Engineer: The target is the sporulation initiation factor Spo0A-like protein from Longibaculum muris, with this sequence: MFNIRKQCVINSIKEIAKREGMTVAEVQEHFRGVIEEVRTSDDPEQQAMYCKLFGRKTPTPEEFIYVLSKQTGKVRF

The starting nanobody, numbered sequentially along its chain, is: EVQLQESGGGLVQAGGSLRLSCAASGSTLSAYLMGWYRQAPGKQREVVAVINLFDETEYVDSVKGRFTISRDNAKNTVYLQMNSLKPEDTAVYYCNVARVSRLLYGEWGKGTLVTVSS

The two are predicted to dock like this:
Amino acid sequence: MFNIRKQCVINSIKEIAKREGMTVAEVQEHFRGVIEEVRTSDDPEQQAMYCKLFGRKTPTPEEFIYVLSKQTGKVRF
Amino acid sequence: EVQLQESGGGLVQAGGSLRLSCAASGSTLSAYLMGWYRQAPGKQREVVAVINLFDETEYVDSVKGRFTISRDNAKNTVYLQMNSLKPEDTAVYYCNVARVSRLLYGEWGKGTLVTVSS
């Protein structure tokens, strides 16, 4: 089950790459940069949210995107 | 400091159409969730429509079939096409842009007034 969900996110990265005219590696590198920026932020609210979502871990680009995709479903109408 | 530019509001008769736009700075991959919210006088701000990085959309029930959210990735701009407008759509409309580097923490626009006369 976990591997199936990870594969769905990998397919989503491929779709982003195609849409944006980028390679998969370029998309992954973009998100690695974002992850590092958030992980090392001095902003206490950012650090609190990071810890809520990822604990003390550094996610992969795929894990990061997966967690963010779950936050979209929490918008309350 | 961060400036969101909203445009397209105004006065329109019931049944009419308006198109709102909001341009965010930065690259297309920096804006994770973009959305339109509205606040009518004396009411709480409510979500109208959202669009995510994967072009998945959600709408409040009262606007489904009438409003369409879209984004232009090259311009990092979100749009709200509002058709078949009703007096109850009268509100100040705000865009909100949540950046991946700010996680779920979004940046608000200044708002644009939409008035729908009967």
């Amino acid at each position: 089950m976990f591997n199936i969900r990870k594969q769905c996110v990998i397919n989503s990265i491929k779709e982003i790459a195609k849409r944006e005219g980028m390679t998969v590696a370029e998309v992954q590198e973009h998100f690695r940069g974002v992850i590092e920026e958030v992980r090392t932020s001095d902003d206490p609210e950012q650090q609190a949210m990071y810890c809520k979502l990822f604990g003390r871990k550094t996610p992969t680009p795929e894990e990061f995107i997966y967690v963010l995709s779950k936050q979209t479903g929490k918008v309350r109408f | 400091e961060v400036q969101l530019q909203e445009s397209g509001g105004g006065l329109v008769q019931a049944g009419g159409s308006l198109r709102l736009s909001c341009a965010a700075s930065g690259s297309t991959l920096s804006a994770y969730l973009m959305g339109w919210y509205r606040q009518a006088p004396g009411k709480q701000r409510e979500v109208v429509a959202v669009i995510n990085l994967f072009d998945e959309t959600e709408y409040v029930d009262s606007v489904k079939g009438r409003f369409t959210i879209s984004r232009d990735n090259a311009k990092n701009t979100v749009y709200l096409q509002m058709n078949s407008l009703k007096p109850e759509d009268t509100a100040v409309y705000y865009c909100n842009v949540a950046r991946v580097s700010r996680l779920l923490y979004g940046e608000w626009g200044k708002g644009t007034l939409v008035t729908v006369s009967s």

How does it sit?

Analyst: Every structure and outcome here is computed, with nothing measured in an assay. The binder's CDR1 lies against target Glu20, His30 and Leu68. CDR2 covers target Ile16 and Ile65, with binder Asp55 forming a salt bridge to target Arg19. CDR3 meets a largely hydrophobic helical surface, including target Phe31, Val34, Met49 and Phe64, while framework valines rest on the target's tail at Val75 and Phe77.

Engineer: What does asparagine do in place of Ser30, a CDR1 residue with no steady target contact?

Analyst: The mutant ranks about the same. Asn30 hydrogen-bonds to target His30, but several contacts with the target's tail disappear, perhaps offsetting that. The starting design remains the parent, the best so far, on which mutations are made.

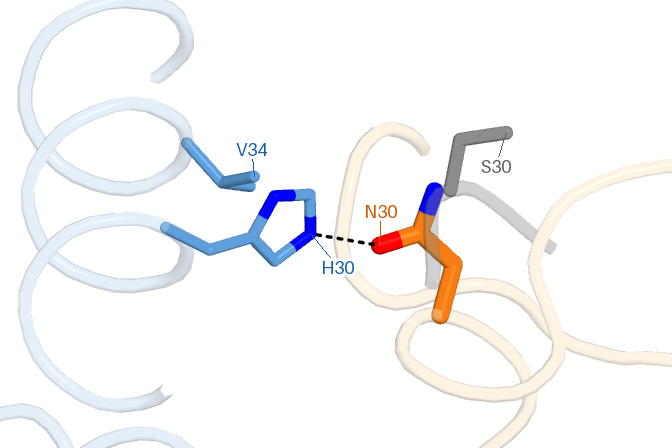
Asparagine in place of Ser30 near target His30 and Val34, with the old side chain gray, the new one orange and target residues blue. Throughout, dashed lines are the polar contacts of just the one model drawn; the description keeps to bonds found in a majority of the models.

Engineer: Binder Thr28 hydrogen-bonds to target Glu20, and Leu104 in CDR3 rests on target Gln71. What about leucine in place of Thr28, with alanine in place of Leu104?

Analyst: Computed binding goes down, and no reliable pose emerges. Leucine lacks threonine's hydroxyl and alanine offers less surface for packing, so either could be responsible.

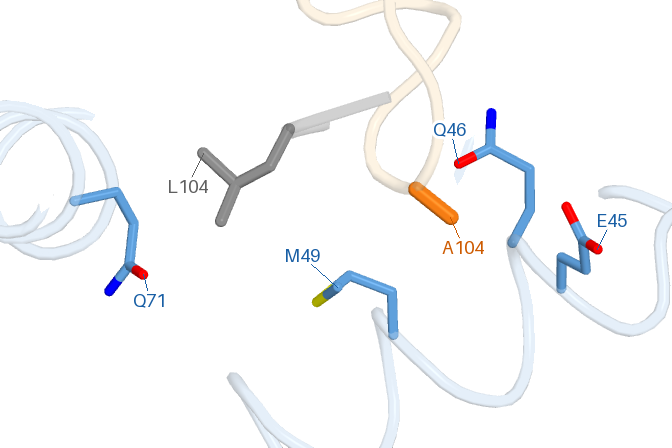
Alanine in place of Leu104, overlaid on the parent's pose beside target Met49 and Gln71.

Engineer: The backbone of Ser101 in CDR3 hydrogen-bonds to target Gln46. Suppose proline goes in place of Ser101, with asparagine in place of Ser30?

Analyst: Predicted affinity is essentially unchanged, so the parent stays. The pose shifts: Pro101 meets target Glu37, Asn30 bonds to target His30, and binder Thr28 loses its bond to target Glu20. Gains and losses may cancel.

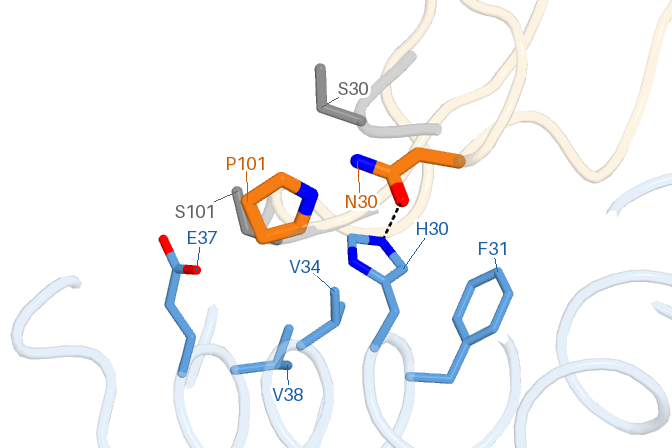
Proline in place of Ser101 and asparagine in place of Ser30, near target His30, Val34 and Glu37.

Engineer: Binder Leu103 nestles among target Val38, Met49 and Phe64. How about tyrosine in place of Leu103 and tryptophan in place of Ser101?

Analyst: That pair is predicted to weaken binding, and its placement is uncertain. Two bulky rings may crowd CDR3 against the helices, though their effects can't be separated.

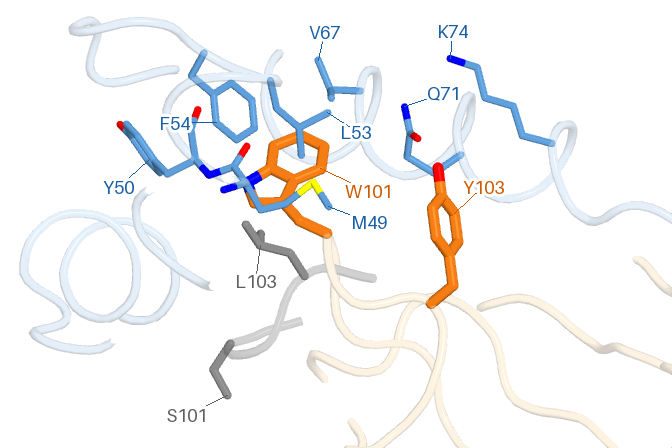
Tryptophan in place of Ser101 and tyrosine in place of Leu103, overlaid on the parent's pose near target Met49, Tyr50 and Gln71.

Engineer: Leu29 in CDR1 touches target Glu20, Met22 and His30, and Asn52 in CDR2 touches target Thr72. What follows from isoleucine in place of Leu29 and aspartate in place of Asn52?

Analyst: The mutant ranks worse, without a dependable pose. Isoleucine branches closer to the backbone, and aspartate brings a charge that is costly to bury. Either might disturb the fit.

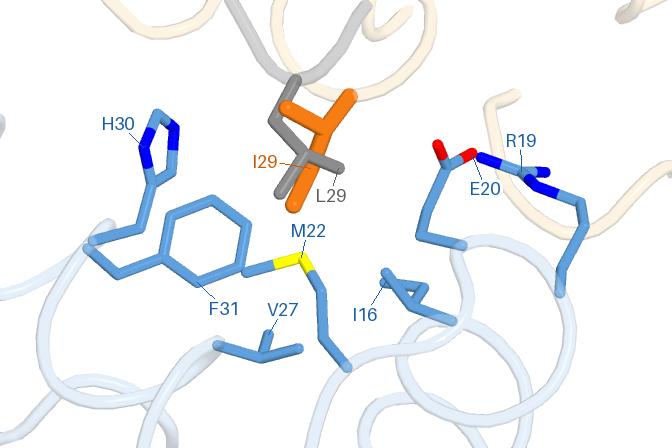
Isoleucine in place of Leu29, among target Glu20, Met22, His30 and Phe31.

Engineer: And phenylalanine in place of Leu33, which lies against target Thr72?

Analyst: Predicted affinity falls. The complex is too uncertain to read contacts from, but the ring may be too large for the space beside that threonine.

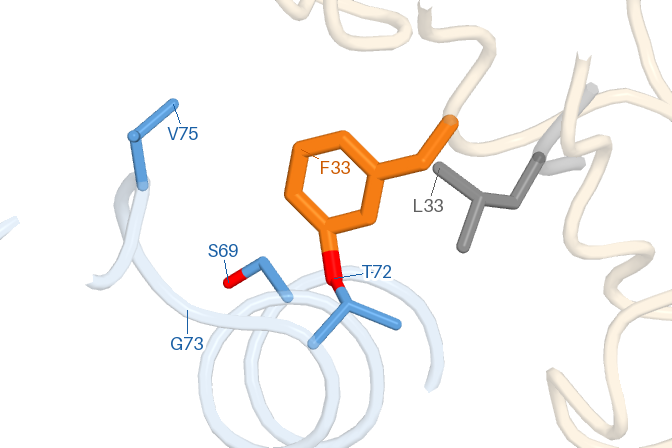
Phenylalanine in place of Leu33, near target Ser69, Thr72 and Val75.

Engineer: Binder Ser27 only grazes target His30, while Thr28 has its bond to target Glu20. What about threonine in place of Ser27 and isoleucine in place of Thr28?

Analyst: It ranks worse, with no clear binding mode. Both mutants lacking the Thr28 hydroxyl have now lost ground, which suggests that bond matters, although each carries a second mutation.

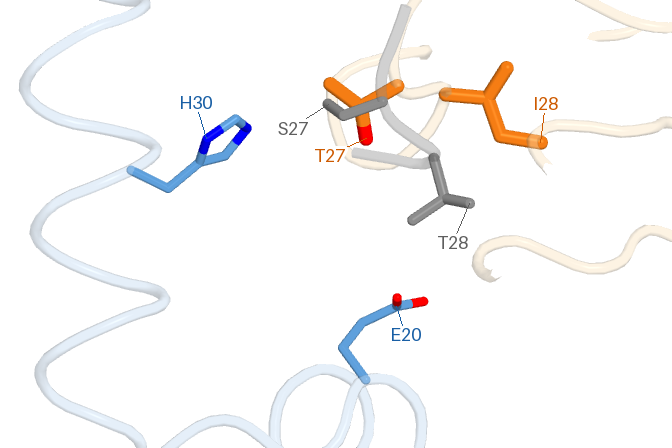
Threonine in place of Ser27 and isoleucine in place of Thr28, beside target Glu20 and His30.

Engineer: Tyr32 in CDR1 leans on target Leu68 and hydrogen-bonds to the backbone of target Leu68 and Ser69. What does arginine do in place of Tyr32?

Analyst: Computed binding goes down sharply, and no convincing pose remains. Arginine can donate hydrogen bonds, but a flexible, charged chain is probably a poor substitute for a flat ring against leucine.

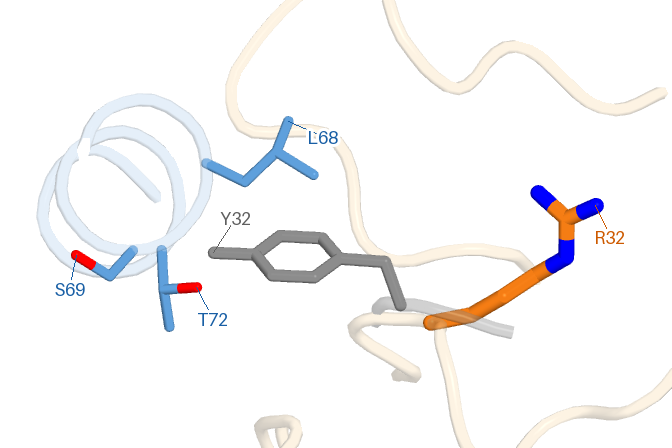
Arginine in place of Tyr32, overlaid on the parent's pose by target Leu68, Ser69 and Thr72.

Engineer: What about serine in place of Leu29, the residue against target Glu20, Met22 and His30?

Analyst: This is predicted to weaken binding and leaves the pose unresolved. Small, polar serine probably cannot fill the space that leucine occupies.

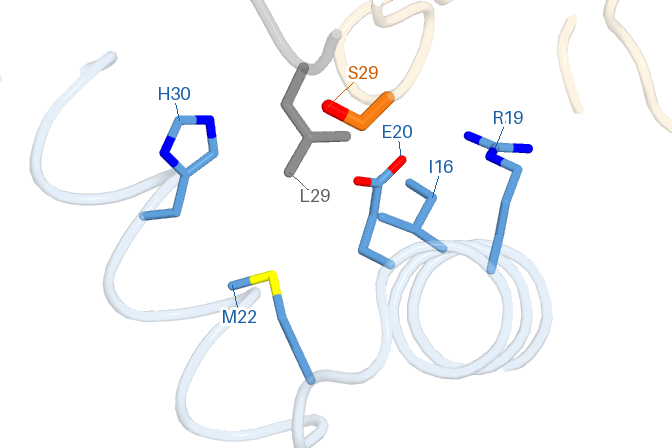
Serine in place of Leu29, near target Glu20, Met22 and His30.

Engineer: Glu58 in CDR2 touches target Phe77, and Gly106 in CDR3 has no lasting contact. How does the design fare with lysine in place of Glu58 and serine in place of Gly106?

Analyst: It ranks far better and becomes the parent. Lys58 touches target Phe2 as well as Phe77, while Ser106 stays off the target. Binder Asn52 also reaches target Phe2, Tyr32 gains target Thr72, and the Leu103 backbone bonds to target Gln46. A long, positive side chain may suit aromatic rings better than glutamate does, and serine may steady CDR3. Neither mutation appears alone, so the credit belongs to the pair.

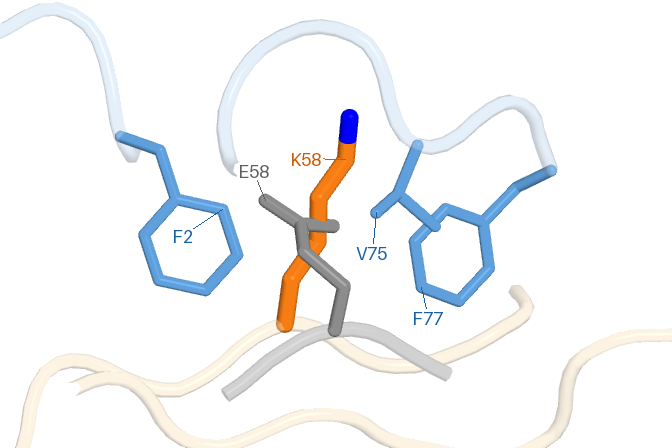
Lysine in place of Glu58, by target Phe2, Val75 and Phe77.

Engineer: In this parent, Ser101 just brushes target Val34, Glu37, Val38 and Gln46. What happens with proline in place of Ser101 by itself?

Analyst: Predicted affinity falls. Pro101 settles against target Glu37, but binder Leu29 loses a backbone bond to target His30, and Tyr32 leaves target Thr72. Other contacts form, so the cause is unclear, though a stiffer loop may reseat the binder.

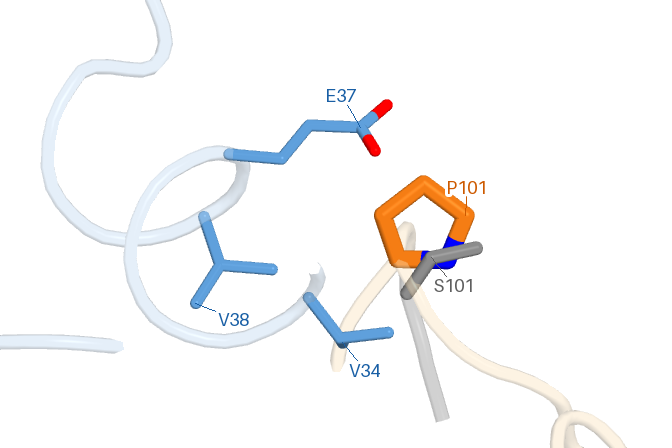
Proline in place of Ser101, near target Val34, Glu37 and Val38.

Engineer: The binder's Leu53, in CDR2, rests on target Ile16 and bonds through its backbone to target Arg19. And with isoleucine in place of Leu53?

Analyst: Computed binding goes up, and this mutant is the new parent. Ile53 keeps both contacts, and the gains appear in CDR3: Val100 reaches target Phe64, Tyr105 meets target Met49, and Ser101 takes over from Leu103 in bonding to target Gln46. Binder Leu29 loses its backbone bond to target His30. The different branching may seat the binder more snugly, though the local contacts don't explain the gain.

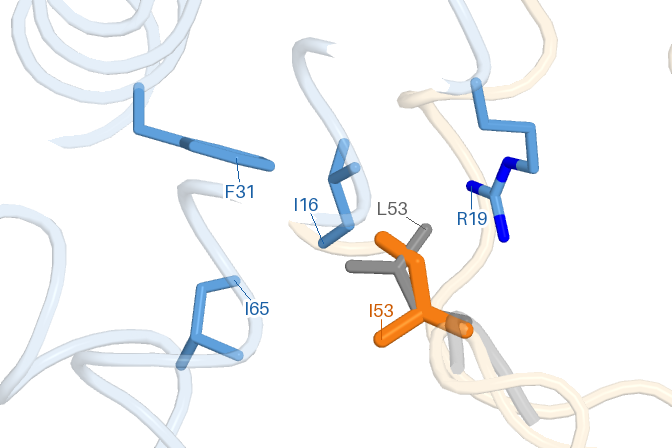
Isoleucine in place of the binder's Leu53, near target Ile16, Arg19 and Ile65.

Engineer: With Ser101 bonded to target Gln46 and Ser30 still free, how does this parent take proline in place of Ser101 and asparagine in place of Ser30?

Analyst: The mutant ranks far worse, although the same pair was neutral in the starting design. Asn30 again bonds to target His30 and Pro101 touches target Glu37, but the Ser101 bond is gone and binder Val100 leaves target Leu68. This parent may have less tolerance for rearrangement.

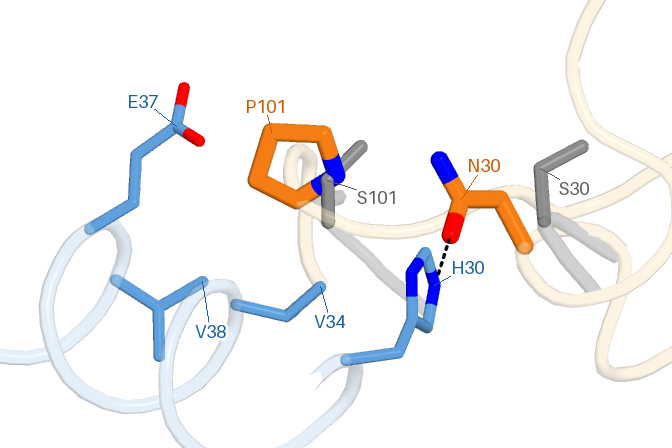
Proline in place of Ser101 and asparagine in place of Ser30, beside target His30, Glu37 and Val38.

Engineer: Binder Leu29 now touches target Phe31 along with Glu20, Met22 and His30. What about phenylalanine in place of Leu29, with asparagine in place of Ser30?

Analyst: Predicted affinity falls steeply. Phe29 trades target Met22 for Ile16, and Asn30 bonds to target His30. Meanwhile binder Ile53 loses target Ile16, and Thr28 loses its bond to target Glu20. The ring may be displacing its neighbours, but either mutation could contribute.

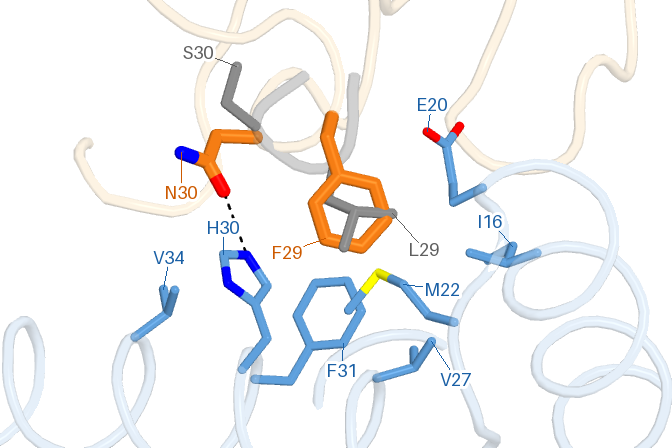
Phenylalanine in place of Leu29 and asparagine in place of Ser30, among target Ile16, Glu20, His30 and Phe31.

Engineer: And phenylalanine in place of Leu29 alone, at that same site?

Analyst: It too ranks far worse. The ring keeps all of leucine's partners and adds target Ile16, yet binder Thr28 again loses its bond to target Glu20, and Val100 loses target Phe64. Together with the serine result, this suggests a space that fits leucine's size.

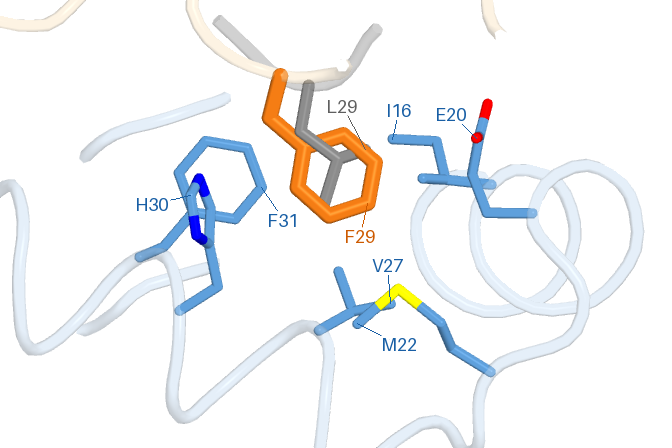
Phenylalanine in place of Leu29, among target Ile16, Glu20, Met22 and Phe31.

Engineer: What about just asparagine in place of Ser30, which makes no steady contact in this parent?

Analyst: Here it is predicted to weaken binding greatly, unlike in the starting design. Asn30 finds no stable partner. In CDR3, the bonds from Ser101 to target Gln46 and from Tyr105 to target Glu45 vanish, and Leu103 leaves the target's Leu53. Nothing local explains those distant losses.

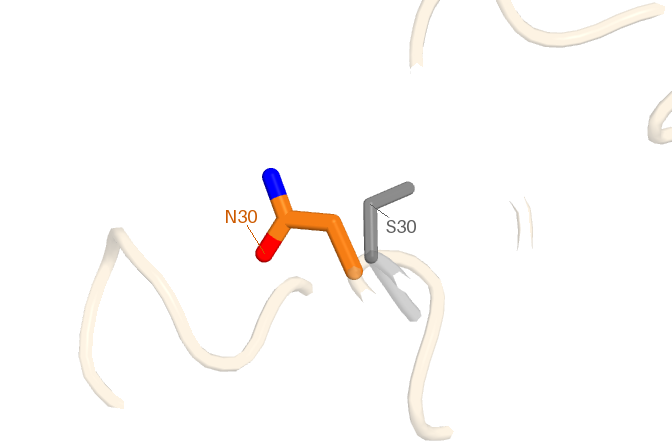
Asparagine in place of Ser30, with no target residue close enough to be drawn.

Engineer: Take phenylalanine in place of Leu29, beside target Met22 and Phe31, with proline in place of Ser101, the partner of target Gln46. How does that fare?

Analyst: Computed binding goes down a long way. Phe29 gains target Ile16 but loses Phe31, and Pro101 lies against target Leu68 and Gln71. Binder Thr28 and Ile53 lose their hydrogen bonds, and Phe54 leaves target Ile16. Both loops seem displaced, and each mutation has already been unfavourable alone.

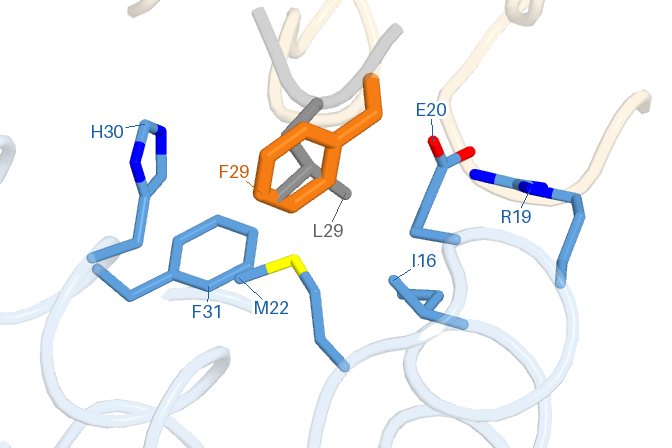
Phenylalanine in place of Leu29, near target Ile16, Arg19, Glu20 and His30.

Engineer: Which design comes out best overall?

Analyst: The one with isoleucine in place of Leu53, lysine in place of Glu58 and serine in place of Gly106. It ranks far better than the start, and its predicted interface is moderately confident. Its sequence is: EVQLQESGGGLVQAGGSLRLSCAASGSTLSAYLMGWYRQAPGKQREVVAVINIFDETKYVDSVKGRFTISRDNAKNTVYLQMNSLKPEDTAVYYCNVARVSRLLYSEWGKGTLVTVSS

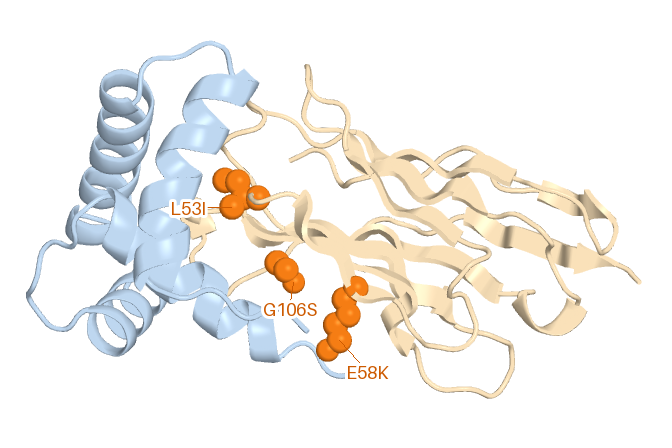
The whole final complex, with the target pale blue, the binder pale orange and side chains that differ from the start as orange spheres.

Engineer: So what does this target want from a binder?

Analyst: The predictions favor closely fitted hydrophobic side chains with a few polar anchors. In CDR1, that means Thr28 bonding to target Glu20, Leu29 beside target Met22 and Phe31, the Tyr32 ring on target Leu68, and Leu33 on target Thr72. In CDR2, Ile53 and Phe54 cover target Ile16, and Asp55 pairs with target Arg19, though the binder's 54 and 55 are never varied. Lys58, favored together with Ser106, joins binder Val47, Val50 and Val60 around target Phe77. In CDR3, Val100, Leu103 and Leu104 cover the helical patch around target Phe31, Met49 and Phe64, while Ser101 and Tyr105 bond to target Gln46 and Glu45.

The predictions argue against larger rings at binder positions 29 and 33, serine at 29, arginine at 32 and, less certainly, losing the hydroxyl at 28 or enlarging 101 and 103 together. Asparagine at 30 and proline at 101 are tolerated in the starting design but costly in the improved ones, so a mutation needs judging in the parent that will carry it.